Nanobody design against an Arabidopsis Gnk2-homologous domain

The target was the Gnk2-homologous domain of putative cysteine-rich repeat secretory protein 16 from Arabidopsis thaliana. The site covered one side of a helix, the strands beside it and a few loop residues. All structures and outcomes described here were computed, and none of the estimated effects on binding was tested by experiment.

Target sequence: YLNHKCLANQGKYKPGSWYEKKLQSIIVSIGSGDGFTLGYDMMALGKDSDYVAVTNQCRGDSNGSMCRSCFATAIARVTRCPRYKGAIIWYDQCTLQISPFDT

Starting nanobody: QVQLQESGGGLVQAGGSLRLSCATSTHLSNFFAMAWFRQAPGKEREFVAVLIIKSGFTDYANSVKNRFTISRDNAKNTVYLQMNSLKPEDTAVYYCAATSRKQVNDSPAYFDNWGQGTQVTVSS

Numbering ran sequentially along each chain and followed no antibody scheme. The nanobody's CDR2 lay against the target helix from Lys21 to Ser32, while CDR3 ran along the target strand from Asp41 to Lys47. Each design was made from the working design, meaning the best one so far.

The first design carried two CDR2 swaps, Ser55Thr and Phe57Tyr. Ser55 had hydrogen-bonded to target Ser25 and touched Val28, while Phe57 lay against target Trp18, Lys21, Lys22, Ser25 and Leu45. The pair was predicted to bind more weakly, and its placement was too uncertain to read contacts from. An added methyl or hydroxyl may have fitted poorly against the helix, but neither swap was tested alone.

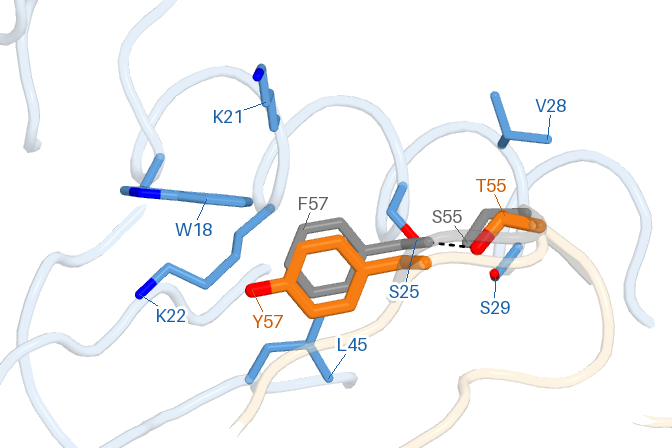
Phe57Tyr and Ser55Thr near target Trp18, Lys21, Lys22, Ser25 and Val28, with old side chains gray, new ones orange and target residues blue. These views use one predicted model apiece and draw its polar contacts as dashes; the text counts only contacts that most of the models share.

Next came Phe32Leu, Ile52Arg, Phe57Met and Val104Ser. Phe32 in CDR1 had touched target Met43 and Leu45, Ile52 in CDR2 had met Leu45, and Phe57 had covered the helix. In CDR3, the backbone of Val104 had paired with target Ala44 and Gly46. This design came out far behind in the prediction and could not be placed reliably. Removing two rings and bringing a charge to a hydrophobic patch were plausible causes.

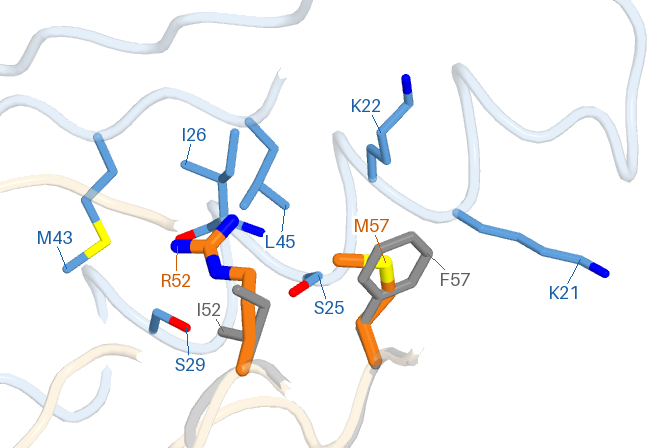
Phe57Met and Ile52Arg, laid onto the earlier design's pose, near target Lys22, Ser25, Met43 and Leu45.

Phe57Glu then changed only the ring that spanned the target helix and Leu45. The result was a far poorer predicted binder, with no dependable pose. Although target Lys21 and Lys22 were close, an acid apparently could not replace a ring there. Lysine has a long hydrocarbon stem, so a surface bearing lysines can still suit a hydrophobic partner.

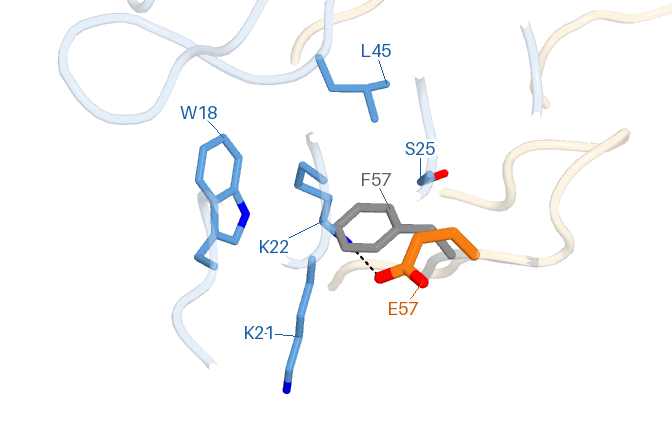
Phe57Glu among target Trp18, Lys21, Lys22, Ser25 and Leu45.

Phe31Leu and Gln103Arg were also made on the starting sequence. Phe31 in CDR1 had no lasting contact with the target, and Gln103 in CDR3 rested on target Met42 and Ala44. The modelled interface improved, and this became the working design. Arg103 kept the Met42 contact and formed a salt bridge with target Asp102, while Leu31 stayed out of the interface. The new charge pair was the likelier explanation, although the swaps were not separated.

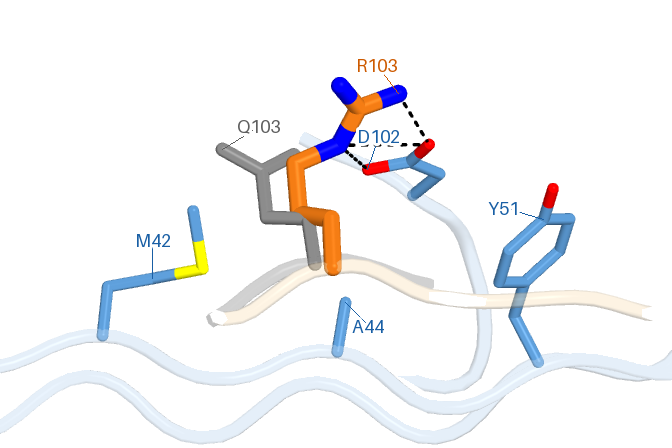
Gln103Arg beside target Met42, Ala44, Tyr51 and Asp102.

The following design combined Thr58Lys with Arg103Asp. Thr58 in CDR2 had only grazed target Trp18, whereas Arg103 touched target Met42 and paired with Asp102. Predicted binding was much weaker, and no clear pose emerged. An aspartate facing target Asp102 would turn attraction into repulsion, though Lys58 may also have contributed.

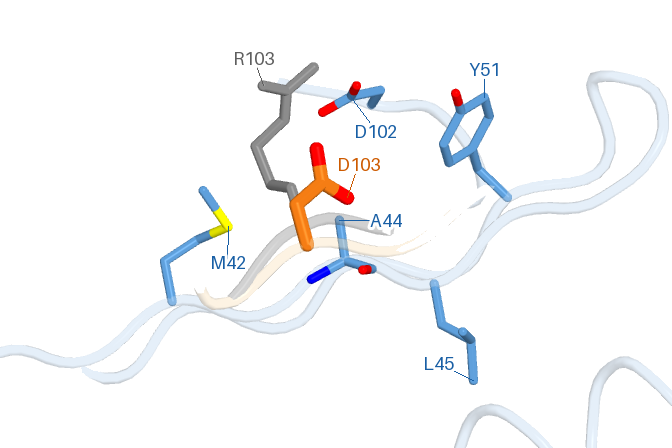
Arg103Asp, superimposed on the earlier design's pose, near target Met42, Ala44 and Asp102.

Tyr110Arg replaced a CDR3 tyrosine that had hydrogen-bonded to target Tyr51. This single swap was predicted to bind more tightly and was carried forward. Arg110 formed its own salt bridge with target Asp102. Elsewhere, framework Phe47 met target Lys47, and Arg103 reached target Ala44. A long, positive side chain probably suited this position because it could engage the nearby acid.

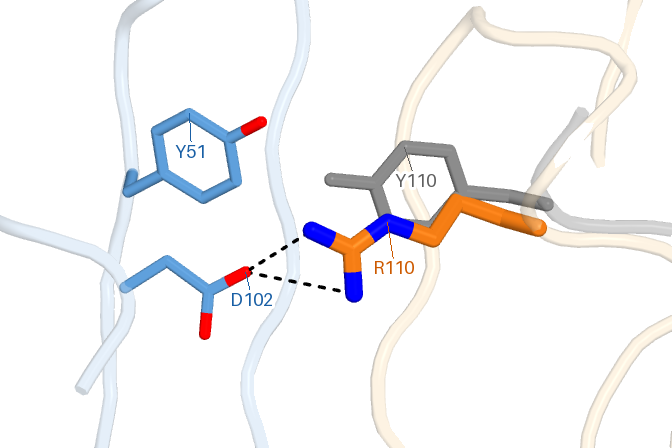
Tyr110Arg with target Tyr51 and Asp102.

Asp59Gln, Lys102Leu, Val104Tyr and Arg110Tyr came together. Binder Asp59, Lys102 and Arg110 had made salt bridges with target Lys47, Asp41 and Asp102, respectively, and the backbones of Lys102 and Val104 had bonded to the target strand. The design was far inferior by the score, and its contacts could not be trusted. Losing those charge pairs probably hurt, and a bulky ring at 104 might have disturbed the strand pairing.

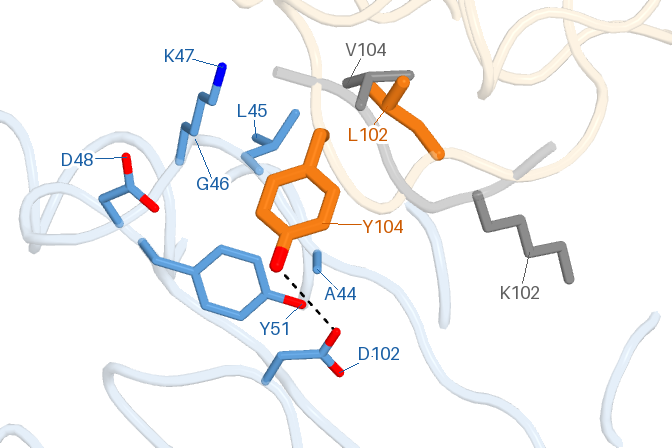
Lys102Leu and Val104Tyr with target Ala44 through Asp48, Tyr51 and Asp102.

Another set comprised Phe32Asn, Lys102Arg, Arg103Ile and Asn105Asp. Phe32 and Lys102 had both touched target Met43, with Lys102 also bonding to Asp41 and Ala44. Arg103 had contacted target Met42, Ala44 and Asp102, and Asn105 had met target Gly46 and Tyr51. This combination came out ahead in the prediction, and all four swaps entered the working design.

Arg102 kept the lysine's contacts and added packing against target Met42 and a hydrogen bond to its backbone. Ile103 covered target Met42 and Ala44, leaving Asp102 to binder Arg110, which now also bonded to Tyr51. Asn32 and Asp105 kept their predecessors' partners. Ile52 gained target Met43 and Val104 gained target Leu45, while Phe47 left Lys47. A closer fit along the strand may explain the gain, since arginine offers extra hydrogen-bond donors and isoleucine favors an extended backbone, but no single swap could be credited.

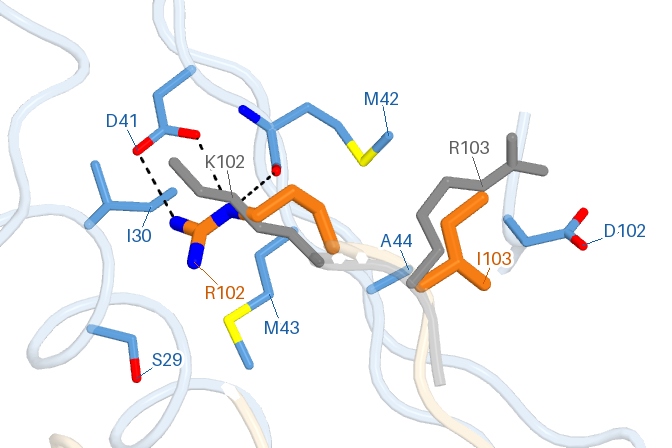
Lys102Arg and Arg103Ile along target Asp41, Met42, Met43 and Ala44.

Lys54Gln and Asp106Trp were tried next. Lys54 in CDR2 had leaned on target Ser29. Asp106 in CDR3 had touched target Lys47 and bonded to the backbone of Asp48, close to that residue's negative charge. The modelled interface deteriorated. Gln54 and Trp106 kept the packing, but the Asp48 bond disappeared, as did Ile52's contact with target Met43 and the backbone bond from framework Tyr60 to target Lys47. These losses seemed to outweigh any relief from charge repulsion.

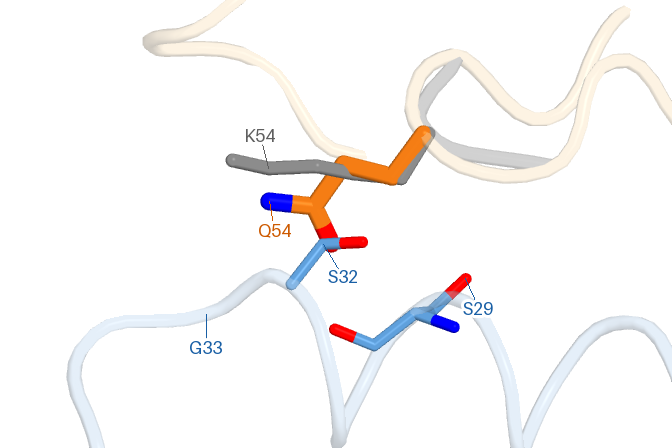
Lys54Gln beside target Ser29, Ser32 and Gly33.

Asp59Ala, Asp105Glu, Asp106Ser and Arg110Tyr altered a group of polar contacts. The three aspartates had bonded to target Lys47, Tyr51 and Asp48, respectively, and Arg110 to target Tyr51 and Asp102. Together the swaps gave a much poorer predicted binder. Ala59 and Tyr110 had no steady partners, Ser106 only brushed target Lys47, and Glu105 lay against Gly46 and Lys47 without holding Tyr51. The bond from binder Tyr60 also went. The combined loss of salt bridges and hydrogen bonds was the likely cause.

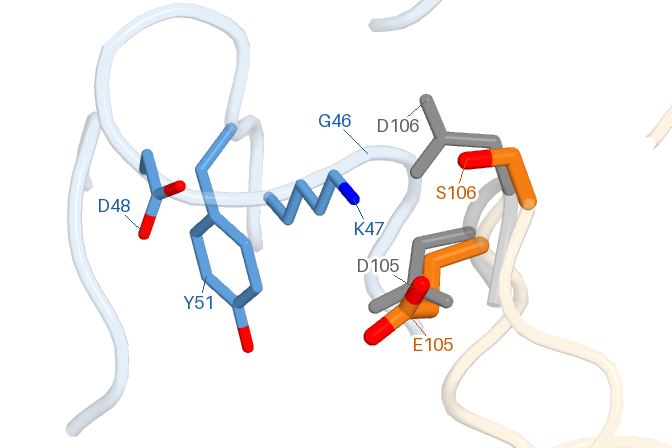
Asp105Glu and Asp106Ser near target Gly46, Lys47, Asp48 and Tyr51.

Asp59Tyr alone replaced the CDR2 acid paired with target Lys47. The prediction was about level, so the working design stayed as it was. Tyr59 settled against target Trp18, while binder Asp106 took up a salt bridge with Lys47. Asp105 moved from target Tyr51 to Lys47, and Tyr60 lost its bond. The gains and losses appeared to cancel, suggesting that the salt bridge from position 59 was replaceable.

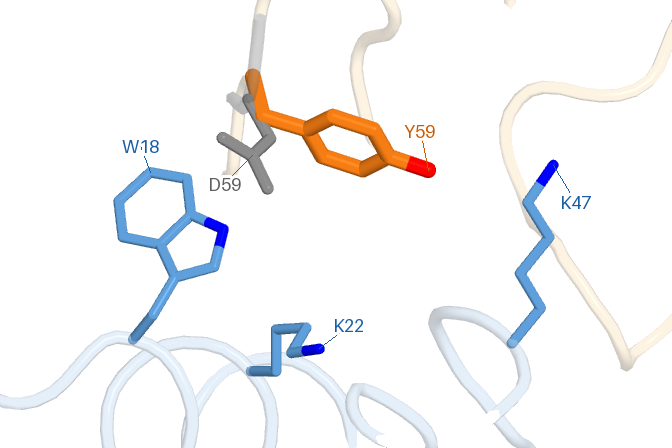
Asp59Tyr with target Trp18, Lys22 and Lys47.

Asp105Asn restored the starting residue where the aspartate had touched target Gly46 and bonded to Tyr51. Predicted binding was essentially unchanged, and the swap was not kept. Asn105 bonded to the backbone of target Gly46 and touched Lys47. Binder Asp106 replaced Asp59 as that lysine's salt-bridge partner but let go of Asp48, and the Tyr60 bond was lost. This region seemed able to rearrange around either an acid or an amide.

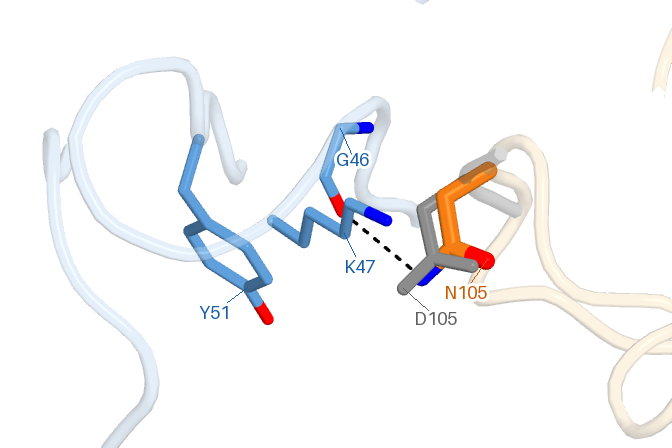
Asp105Asn beside target Gly46, Lys47 and Tyr51.

Asp105Asn appeared again with Ile52Phe, Lys54His and Arg110His. Ile52 had sat on target Met43 and Leu45, and Lys54 on Ser29. Asp105 and Arg110 had shared target Tyr51, with Arg110 also holding Asp102. The design fell far behind in the prediction and had no well-defined placement. Since Asn105 alone had been neutral, suspicion fell on the other swaps. Phenylalanine may have crowded position 52, and a shorter, mostly uncharged histidine would be a weak substitute for Arg110.

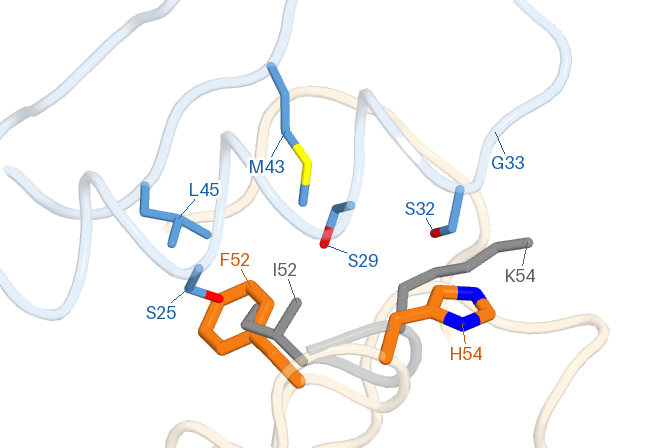
Ile52Phe and Lys54His near target Ser25, Ser29, Met43 and Leu45.

Ser55Gln lengthened the small residue that bonded to target Ser25 and touched Val28. It was predicted to bind much more weakly. Gln55 touched both residues and Ser29, and its hydrogen bond moved from Ser25 to Ser29. Binder Ile52 lost target Met43. The contacts alone did not explain so large a drop, though the earlier design containing Thr55 was also consistent with limited room here.

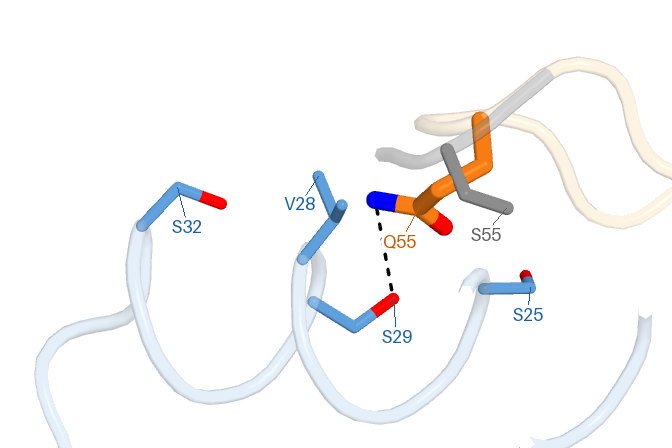
Ser55Gln against target Ser25, Val28, Ser29 and Ser32.

Asn32Phe and Lys54Arg changed residues that had touched target Met43 and Ser29, respectively. By the score, this design was inferior. Phe32 added target Leu45, Arg54 bonded to the Ser29 backbone, and Arg102 gained packing against target Asp41. However, Arg102 lost its bond to target Met42, Ile52 lost Met43, and Val104 lost Leu45. The larger side chains may have made their local gains at the expense of the fit along the strand.

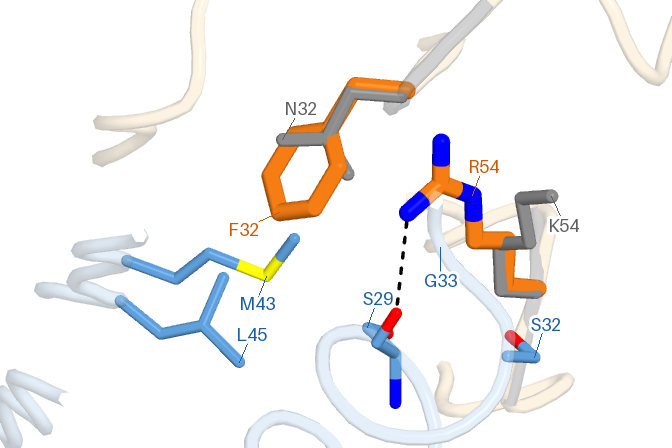
Lys54Arg and Asn32Phe with target Ser29, Ser32, Met43 and Leu45.

Phe57Tyr, Asp59Tyr, Arg102Ser and Arg110Ser changed the ring on the target helix and the salt-bridge partners of target Lys47, Asp41 and Asp102. The modelled interface deteriorated sharply. Tyr57 kept the ring's contacts and added target Trp18, but Tyr59 and Ser110 made no lasting contact. Ser102 retained the bonds to the target backbone while losing Asp41 and Met43. Binder Asp106 paired with target Lys47, but Tyr60 lost its bond and Asp105 left Tyr51. Removal of both arginines was a likely cause, though it was not isolated.

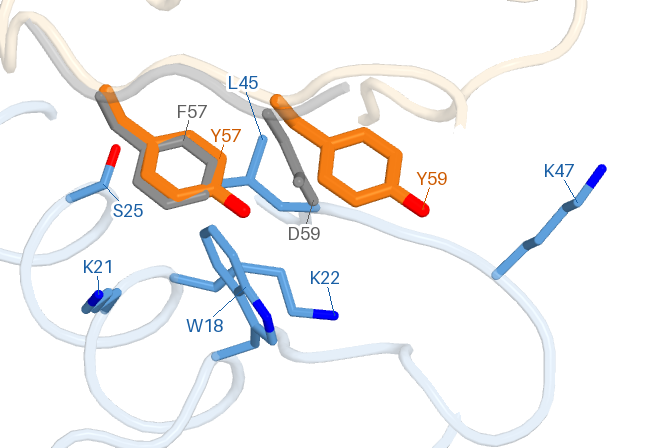
Phe57Tyr and Asp59Tyr near target Trp18, Lys21, Lys22, Leu45 and Lys47.

The best design overall was the eighth, carrying Phe31Leu, Phe32Asn, Lys102Arg, Gln103Ile, Asn105Asp and Tyr110Arg relative to the start. It was a far better predicted binder than the starting nanobody, and its interface was modelled with confidence.

Final sequence: QVQLQESGGGLVQAGGSLRLSCATSTHLSNLNAMAWFRQAPGKEREFVAVLIIKSGFTDYANSVKNRFTISRDNAKNTVYLQMNSLKPEDTAVYYCAATSRRIVDDSPARFDNWGQGTQVTVSS

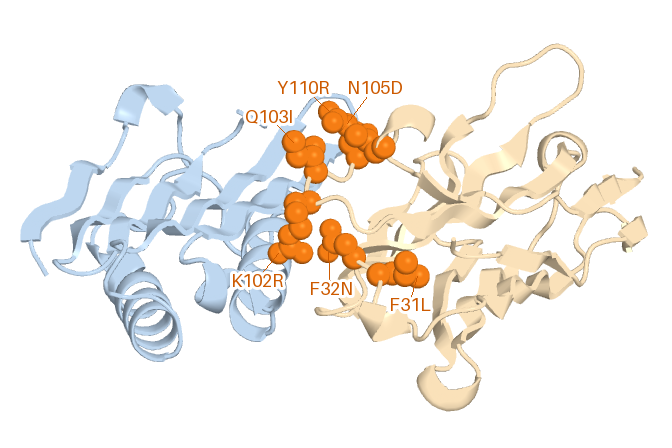
The whole final complex, with the target pale blue, the binder pale orange and side chains that differ from the start shown as orange spheres.

Against this target, the predictions favored a CDR3 whose backbone at 102 and 104 paired with target Ala44 and Gly46, with long, positive side chains at 102 and 110 reaching target Asp41 and Asp102. They also favored hydrophobic cover for target Met42 through Leu45, supplied by binder Ile52, Ile103 and Val104, although arginine also served at 103. Against the helix, the preferred residues were a small serine at 55 and phenylalanine at 57. There was more freedom near target Lys47, where binder position 59 accepted aspartate or tyrosine and 105 accepted aspartate or asparagine. The clearest swaps to avoid were glutamate at 57 and glutamine at 55, each tested alone. Combined swaps argued less directly against an acid at 103, bulkier residues at 52, and giving up the positive charges at 102 and 110.